# An antibody Fv against a spore coat protein from Anaeromicrobium

A lysine near the C-terminus of the target, a spore coat protein from Anaeromicrobium, offered a binder several kinds of chemistry at once: a hydrocarbon stem, a charged tip and an accessible backbone. It belonged to a largely helical site, against which an antibody Fv was modelled.

Target sequence, possibly a single domain of the protein: MDHAYKNAKTQIMMYAFLDESRKKEELLINKIQLYVSFIKEKEVKSYLKQMIKTSREHINLCTDMMIKLNLE

Starting Fv: VH: QVQLQQSGAELVKPGASVKLSCTPSGFTYTNYLIQWVKQRPEQGLEWIGRINMGNGGTKYDPKFQGKATITADTSSNTAYLQLSSLTSEDTAVYYCASADDSGYLATVFAYWGQGTTVTVSS VL: DIEMTQSPSSLGVSVGEKVTMSCKSSQNLQPTPYSVDRLAWYQQKPGQSPKLLIYWASNRYSGVPDRFTGTGSGTDFTLTISSVKAEDLAVYYCQQGVSAPLTFGAGTKLELK

Backbone model:
Amino acid sequence: MDHAYKNAKTQIMMYAFLDESRKKEELLINKIQLYVSFIKEKEVKSYLKQMIKTSREHINLCTDMMIKLNLE
Amino acid sequence: QVQLQQSGAELVKPGASVKLSCTPSGFTYTNYLIQWVKQRPEQGLEWIGRINMGNGGTKYDPKFQGKATITADTSSNTAYLQLSSLTSEDTAVYYCASADDSGYLATVFAYWGQGTTVTVSS
Amino acid sequence: DIEMTQSPSSLGVSVGEKVTMSCKSSQNLQPTPYSVDRLAWYQQKPGQSPKLLIYWASNRYSGVPDRFTGTGSGTDFTLTISSVKAEDLAVYYCQQGVSAPLTFGAGTKLELK
């Protein structure tokens, strides 16, 4: 197998995985934001805020990895 | 703890080339970036480009294409910045910099070398 | 290229004063509504390398004193020092991390009156 072909295939797969992972996190954030205004319990709201924060951090991890690997 | 050790000051003639080195230590992973930054007095900080120390991939500011060449030697774990066809505009302090050891913050310069002064003198 | 504009270019202060300085970008530094603002602040003292203070517009890097606060989003950002110490006299640079080439502002020099 040609090394150039194998490297190109690997880069396409890494891009697809990282980009899809970001999009899944964005969907989760949208779902939480849609429902959070209907929740009055402070502890539950705090958990949802933390989930949003974690999802934003994951999105930035994916972006930083794509930058490091020249996949942008 | 990450440290970036740079080579010593250079006094060079116009038209010559110079090769600066940056030797990282303390990283716990291999796919990290070494970034190069130029600082002239009164002109602030200019990003030149970067290299991935694990795979050798580079990216440059177009302004420095043809002037700067960034390489790495895996056997010595050293990144290099070569500057060609030197002019007085190349007189500056050159820094290498990197993200922190977490592997995140790829475009944030958490660690800096001590800088290498290049003086181009006729 | 994303242009970074800092103001003022220099600022005279007394120890204990509150100081603010501005950084504006020519483009939005939040790539999507779901990401952080990719803006960093650095401190550079004479004869020294720059030192990271703030990343993602508002996060203090490890070891940075509480008196340093980054605020702002989008294209407008502010670095605030709540009570200036003598050791804070330096040039402060902002830097965008959204797209290559990575670019810095021209700096704000903080001086004693």
């Amino acid at each position: 197998m040609d090394h150039a072909y194998k490297n190109a295939k690997t880069q396409i797969m890494m891009y697809a995985f990282l980009d899809e992972s970001r999009k899944k996190e964005e969907l989760l954030i949208n779902k939480i934001q849609l429902y959070v205004s209907f929740i009055k319990e402070k502890e539950v709201k705090s958990y949802l805020k933390q989930m949003i924060k974690t999802s934003r951090e994951h999105i930035n991890l994916c972006t930083d990895m794509m930058i490091k690997l020249n996949l942008e | 703890q990450v440290q970036l050790q740079q080579s010593g000051a250079e006094l060079v003639k116009p038209g010559a080339s110079v090769k600066l080195s940056c030797t990282p230590s303390g990283f716990t992973y291999t796919n990290y970036l070494i970034q190069w930054v130029k600082q002239r007095p009164e002109q602030g900080l200019e990003w030149i480009g970067r290299i991935n120390m694990g795979n050798g991939g580079t990216k440059y500011d177009p302004k420095f294409q043809g002037k700067a060449t960034i390489t790495a030697d895996t056997s010595s774990n050293t990144a290099y910045l070569q500057l060609s066809s030197l002019t007085s505009e190349d007189t500056a302090v050159y820094y290498c910099a990197s993200a922190d050891d977490s592997g995140y913050l790829a475009t944030v310069f958490a660690y800096w070398g001590q800088g290498t002064t290049v003086t181009v003198s006729s | 290229d994303i242009e970074m504009t800092q103001s003022p270019s220099s600022l005279g202060v007394s120890v204990g004063e509150k100081v603010t300085m501005s950084c504006k970008s020519s483009q939005n530094l939040q790539p999507t509504p779901y990401s952080v603002d990719r803006l960093a602040w650095y401190q550079q003292k004479p004869g020294q390398s720059p030192k990271l203070l703030i990343y993602w517009a508002s996060n203090r890097y490890s070891g940075v004193p509480d008196r340093f606060t980054g605020t702002g989003s989008g294209t407008d950002f502010t670095l605030t020092i709540s009570s200036v110490k003598a050791e804070d006299l330096a040039v402060y640079y902002c830097q965008q991390g959204v797209s290559a080439p990575l670019t810095f502002g021209a700096g704000t020099k903080l001086e004693l009156k």

All structures and binding effects described here were predicted by computation, and none was measured. Numbering is sequential along each chain and follows no antibody scheme. Binder residues carry HC or LC, for the heavy or light chain, and residues without a prefix belong to the target.

In the starting model the lysine, K68, lay against HC L33 and HC A106 and formed hydrogen bonds with HC N52 and HC G103. LC R38 made a salt bridge with D64, while LC Y34 rested on E26, I29 and N30. Each trial was compared with the parent sequence, meaning the best design up to that point.

## 1. LC V to L at position 36

LC V36, in CDR-L1, lay against N60. Swapping it for leucine brought a predicted gain, and the variant became the parent sequence.

The leucine reached R56 and E57, and its backbone hydrogen-bonded to N60. LC R38 gained a hydrogen bond to the N60 backbone and LC W56 settled against E57 and L61, although HC L105 lost its backbone bond to D64. The longer side chain probably covered more of the helix and helped seat its neighbours.

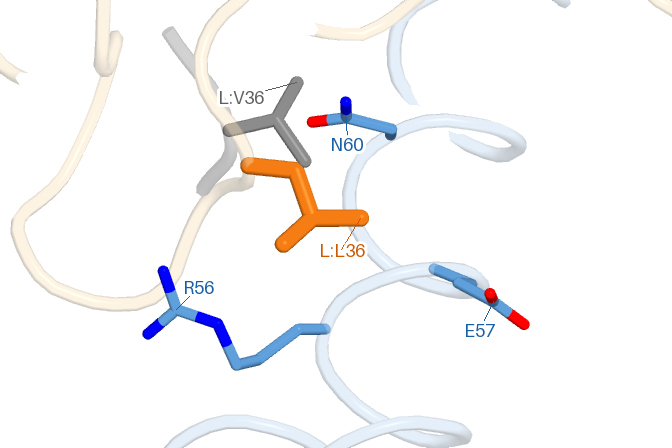
LC V to L at position 36, with the old side chain in gray, the new one in orange and target R56, E57 and N60 in blue. Only one of the repeated predictions is pictured each time, with dashes for its possible hydrogen bonds; the text goes by what most predictions agree on, which may be fewer bonds.

## 2. LC N to Q at position 59

LC N59, in CDR-L2, only grazed E57. Lengthening it to glutamine was predicted to be harmless but no help, so the parent sequence stayed. The glutamine brushed K53 and E57, apparently too loosely to matter.

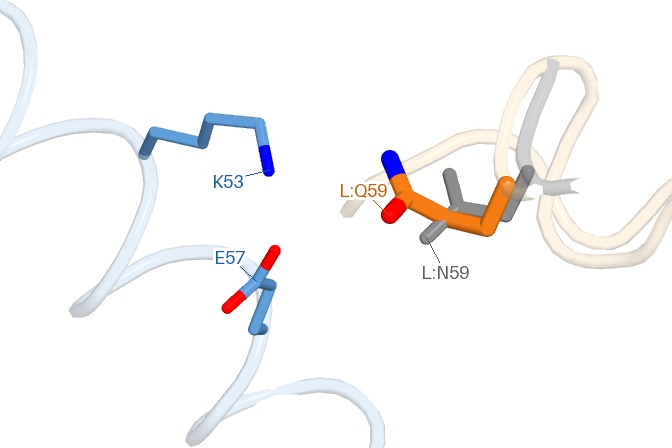
LC Q59 in place of N, shown with target K53 and E57.

## 3. HC Y to F at position 104

HC Y104, in CDR-H3, rested on L61 and M65. With phenylalanine there, the modelled interaction was about as strong as before, and the swap was not kept. The ring still met L61, though no longer M65, which suggested that the hydroxyl and the M65 contact contributed little.

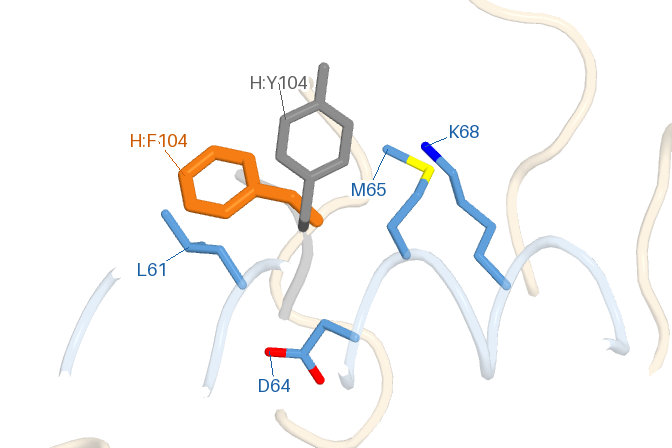
HC F104 in place of Y, shown with target L61, D64, M65 and K68.

## 4. HC G to S at position 57

HC G57, in CDR-H2, made only glancing contact with N70. The swap to serine left predicted binding essentially unchanged and was set aside. Serine did hydrogen-bond to N70, but such a bond at the rim of an interface may do little more than replace one with water.

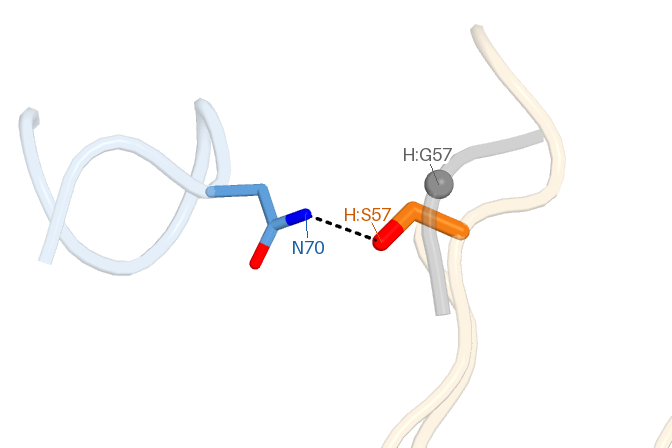
HC S57 in place of G, shown with target N70.

## 5. HC Y to L at position 104

Leucine replaced the HC tyrosine that lay on L61 and M65. The result was a large predicted loss, and the parent sequence was retained.

The variant could not be placed reliably on the target, so no contacts explained the loss. A branched side chain may have fitted this part of the loop poorly, even though it preserved hydrophobic character.

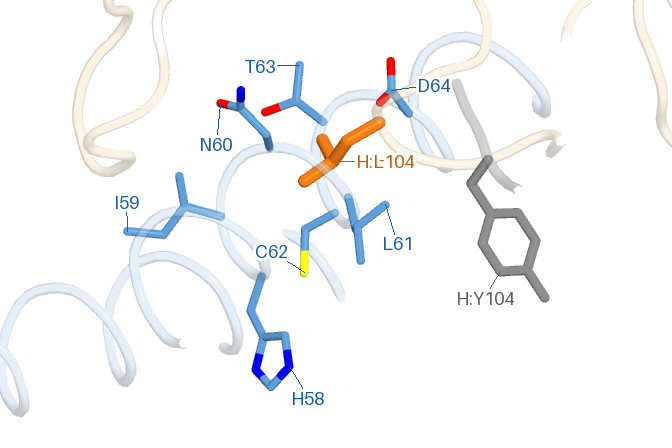
HC L104 in place of Y, overlaid on the parent's pose, with the target stretch from H58 to D64.

## 6. LC R to L at position 38

LC R38, in CDR-L1, paired with D64 and hydrogen-bonded to the N60 backbone. With leucine in its place, the Fv was predicted to bind far worse, and the swap was dropped.

No dependable model of the complex emerged. Leucine has neither the charge nor the hydrogen-bond donors of the arginine side chain, so the likely cause was the removal of a polar anchor.

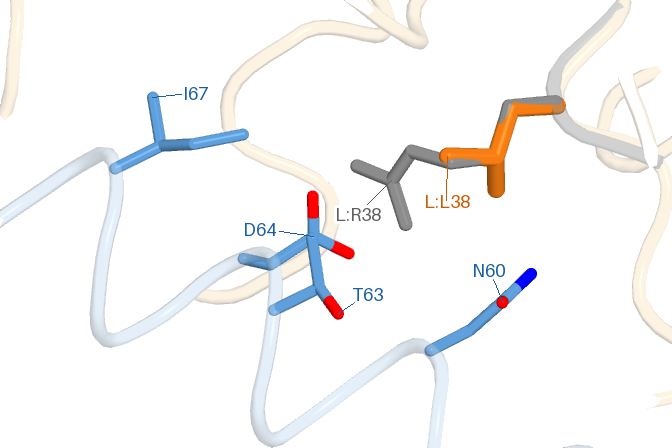
LC L38 in place of R, overlaid on the parent's pose, with target N60, T63, D64 and I67.

## 7. LC P to R at position 33

LC P33, in CDR-L1, lightly touched R56. Arginine produced neither a predicted gain nor a loss, and proline stayed. The new side chain merely skimmed N30, seemingly finding no partner for its charge.

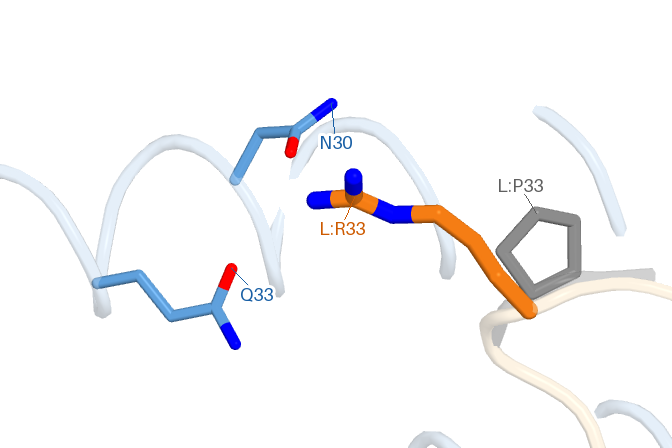
LC R33 in place of P, shown with target N30 and Q33.

## 8. LC L to F at position 36

LC L36 lay against R56 and E57, with its backbone bonded to N60. On the swap to phenylalanine the modelled interaction got weaker, so leucine was kept.

The phenylalanine preserved those contacts and added K53, while LC R38 gained a hydrogen bond to N60. The contacts therefore did not account for the loss. Since leucine outperformed both valine and phenylalanine, the position may have suited an intermediate size.

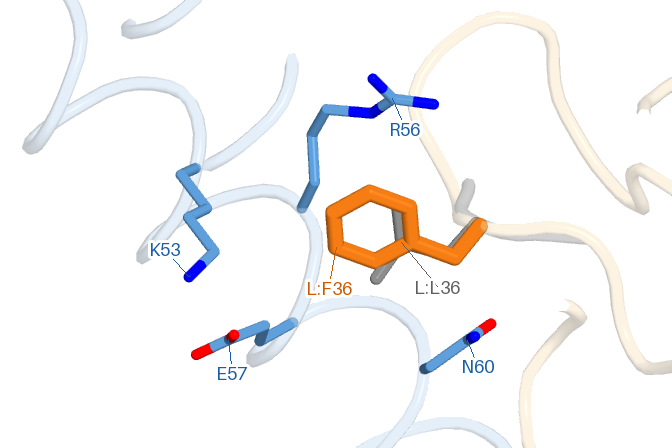
LC F36 in place of L, shown with target K53, R56, E57 and N60.

## 9. HC Y to G at position 104, LC P to R at position 31 and LC T to N at position 32

Before these swaps, HC Y104 rested on L61 and M65. In CDR-L1, LC P31 had no consistent target contact and LC T32 grazed E26. The combined variant was expected to be a stronger binder, and all three swaps entered the parent sequence.

LC R31 lay against T63 and formed a salt bridge with E72. LC N32 still only grazed E26, and HC G104 lightly touched L61, D64 and K68. The new charge pair was a plausible source of the gain, but no swap was tested alone. In this combination, at least, HC position 104 needed no aromatic ring.

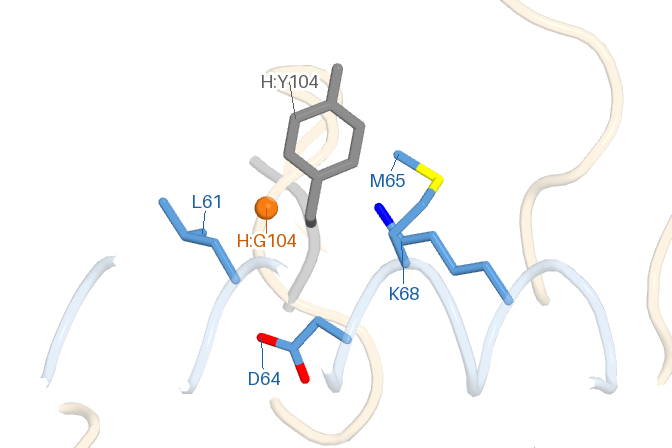
HC G104 in place of Y, shown with target L61, D64, M65 and K68.

## 10. HC G to N at position 57

In the new parent sequence, HC G57 had no lasting contact with the target. Asparagine was predicted to bind about equally well and was not adopted. It just reached N70, and the result, like that for serine, pointed to a peripheral position.

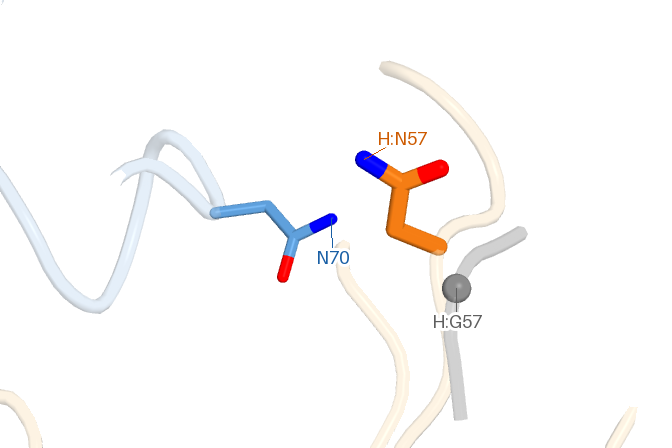
HC N57 in place of G, shown with target N70.

## 11. LC R to Q at position 31, Y to R at position 34 and S to N at position 35

Within CDR-L1, LC R31 engaged T63 and E72, and LC S35 skimmed R56, I59 and N60. LC Y34 lay across E26, I29 and N30, hydrogen-bonding to N30 and, through its backbone, to R56. Together the three swaps were predicted to be very harmful, and none was carried forward.

LC Q31 and LC N35 had no stable contacts, LC R34 only brushed E26, and the Fv shifted on the target. HC N31 came away from L69, HC A106 from K68, and the LC P33 backbone from R56. New backbone hydrogen bonds, from HC T58 to N70 and HC G104 to D64, did not compensate. Losing the salt bridge and the tyrosine's packing together probably unseated the loop, though the blame could not be divided.

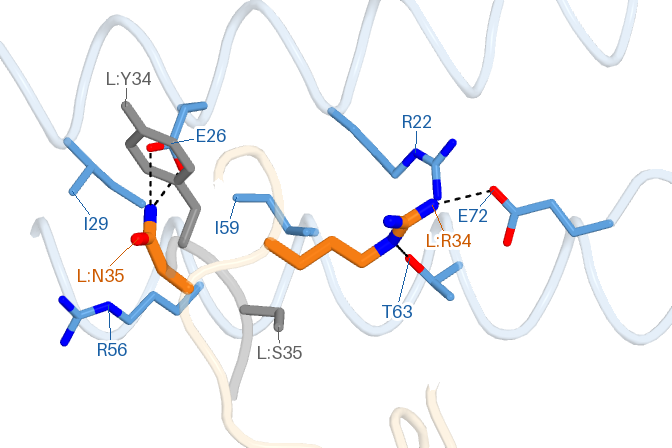
LC R34 and LC N35 in place of Y and S, shown with target R22, E26, I29, R56, I59, T63 and E72.

## 12. HC V to S at position 108

HC V108, in CDR-H3, made no regular contact with the target. With serine there, the modelled interaction got stronger, and this variant became the parent sequence.

The serine made no regular contact either, but HC D101 gained a salt bridge with K68, and the HC L105 backbone hydrogen-bonded to the same lysine. LC R31 also came near the like charge of R22. The benefit seemed indirect, perhaps because a smaller, polar residue let CDR-H3 settle differently around K68.

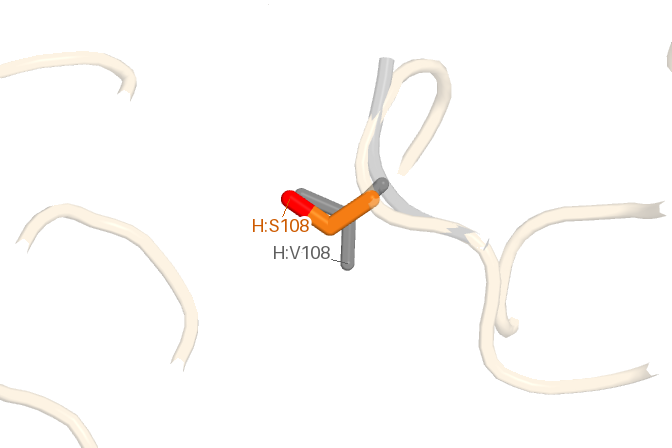
HC S108 in place of V, with no target residue near enough to be drawn.

## 13. HC L to R at position 105

HC L105, in CDR-H3, held K68 through a backbone hydrogen bond. The arginine variant was expected to be a weaker binder and was discarded. It lacked that bond and only grazed L61 and D64. A long, positive side chain near K68 may have disturbed the loop's fit.

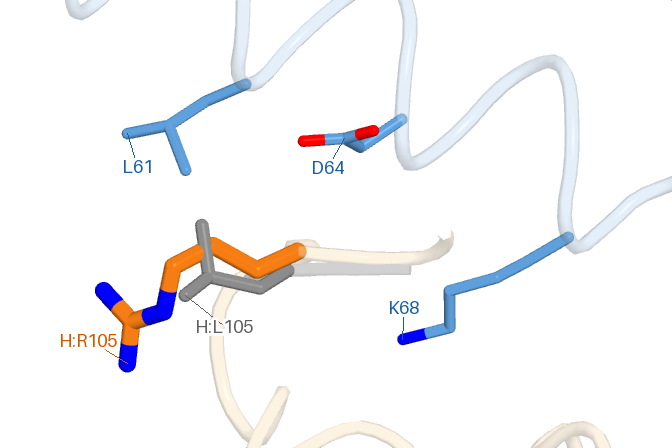
HC R105 in place of L, shown with target L61, D64 and K68.

## 14. LC P to D at position 33

By this stage the backbone of LC P33 hydrogen-bonded to R56. Aspartate gave a predicted loss, leaving the parent sequence as it was.

The aspartate made only faint contact with E26 and I59. LC N32 lost a hydrogen bond to E26 and lay against R22 and I59 instead, while the LC S35 backbone bonded to R56. Because arginine had been tolerated here in an earlier parent sequence, repulsion from E26 seemed a likelier cause than the removal of proline alone.

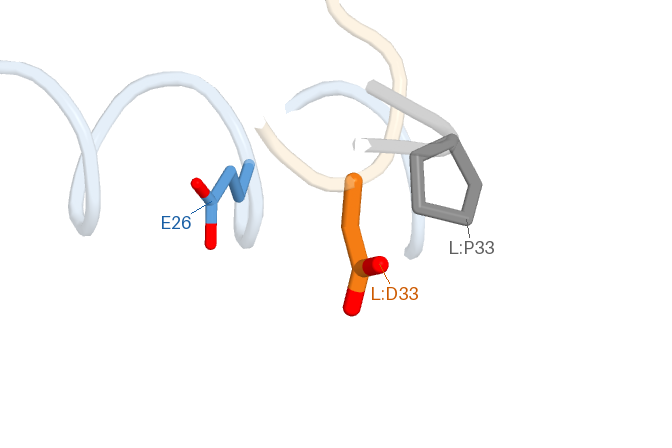
LC D33 in place of P, shown with target E26.

## 15. HC A to G at position 99

HC A99, in CDR-H3, had no persistent target contact. Glycine made no appreciable difference to predicted binding, and alanine remained.

HC D101 and HC L105 lost their bonds to K68, while backbone hydrogen bonds appeared from HC G103 to K68 and from HC L105 and HC A106 to D64. The loop apparently traded one arrangement for another of similar worth.

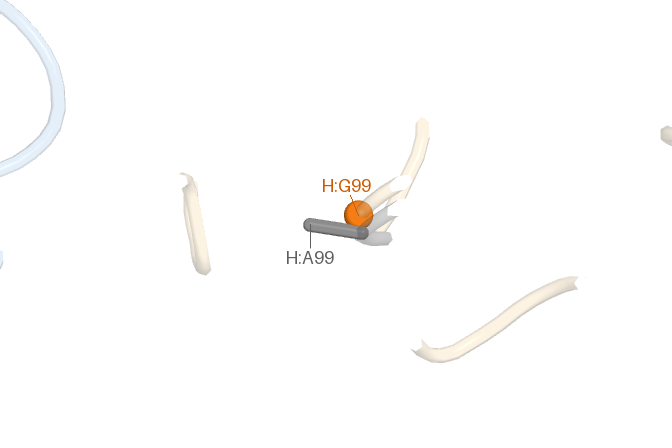
HC G99 in place of A, with no target residue near enough to be drawn.

## The resulting design

The best design was the variant from trial 12, which was predicted to bind far better than the starting Fv and had a confidently modelled interface. Its HC carried Y to G at position 104 and V to S at position 108. Its LC carried P to R at position 31, T to N at position 32 and V to L at position 36.

Final Fv: VH: QVQLQQSGAELVKPGASVKLSCTPSGFTYTNYLIQWVKQRPEQGLEWIGRINMGNGGTKYDPKFQGKATITADTSSNTAYLQLSSLTSEDTAVYYCASADDSGGLATSFAYWGQGTTVTVSS VL: DIEMTQSPSSLGVSVGEKVTMSCKSSQNLQRNPYSLDRLAWYQQKPGQSPKLLIYWASNRYSGVPDRFTGTGSGTDFTLTISSVKAEDLAVYYCQQGVSAPLTFGAGTKLELK

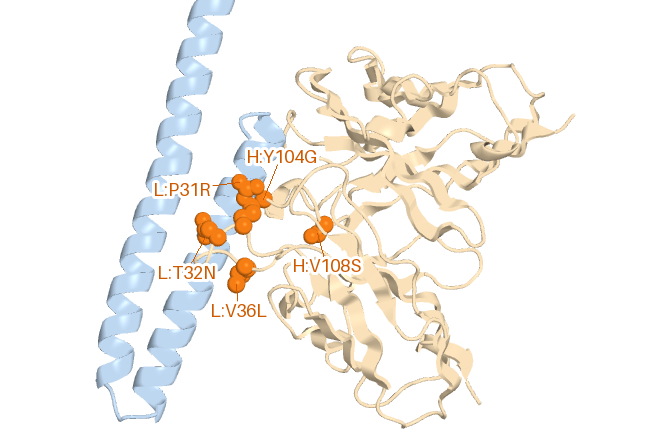
The whole final complex, with the target in pale blue, the binder in pale orange and the side chains that differ from the start as orange spheres.

## What the predictions favored

On the LC, the predictions favored positive side chains facing the target's acids, with LC R38 at D64 and LC R31 at E72. They also favored a medium-sized aliphatic residue at LC position 36 against R56 and E57, and a hydrogen-bonding aromatic, LC Y34, over E26, I29 and N30. The support for LC R31 and LC Y34 came only from combined swaps. LC W56 covered E57, N60 and L61 but was never varied.

On the HC, recognition centred on K68, with packing from HC L33 and HC A106, hydrogen bonds from HC N52 and the HC L105 backbone, and a countercharge from HC D101. Serine was preferred to valine at HC position 108, away from the target. HC position 104 accepted an aromatic ring or, alongside other swaps, glycine.

The predictions argued against leucine at HC position 104 or LC position 38, arginine at HC position 105, phenylalanine at LC position 36, aspartate at LC position 33, and the joint replacement of LC R31, Y34 and S35. Polar swaps at the rim, at HC position 57 and LC position 59, brought no predicted gain, and added contacts alone were a poor guide to a stronger modelled interaction.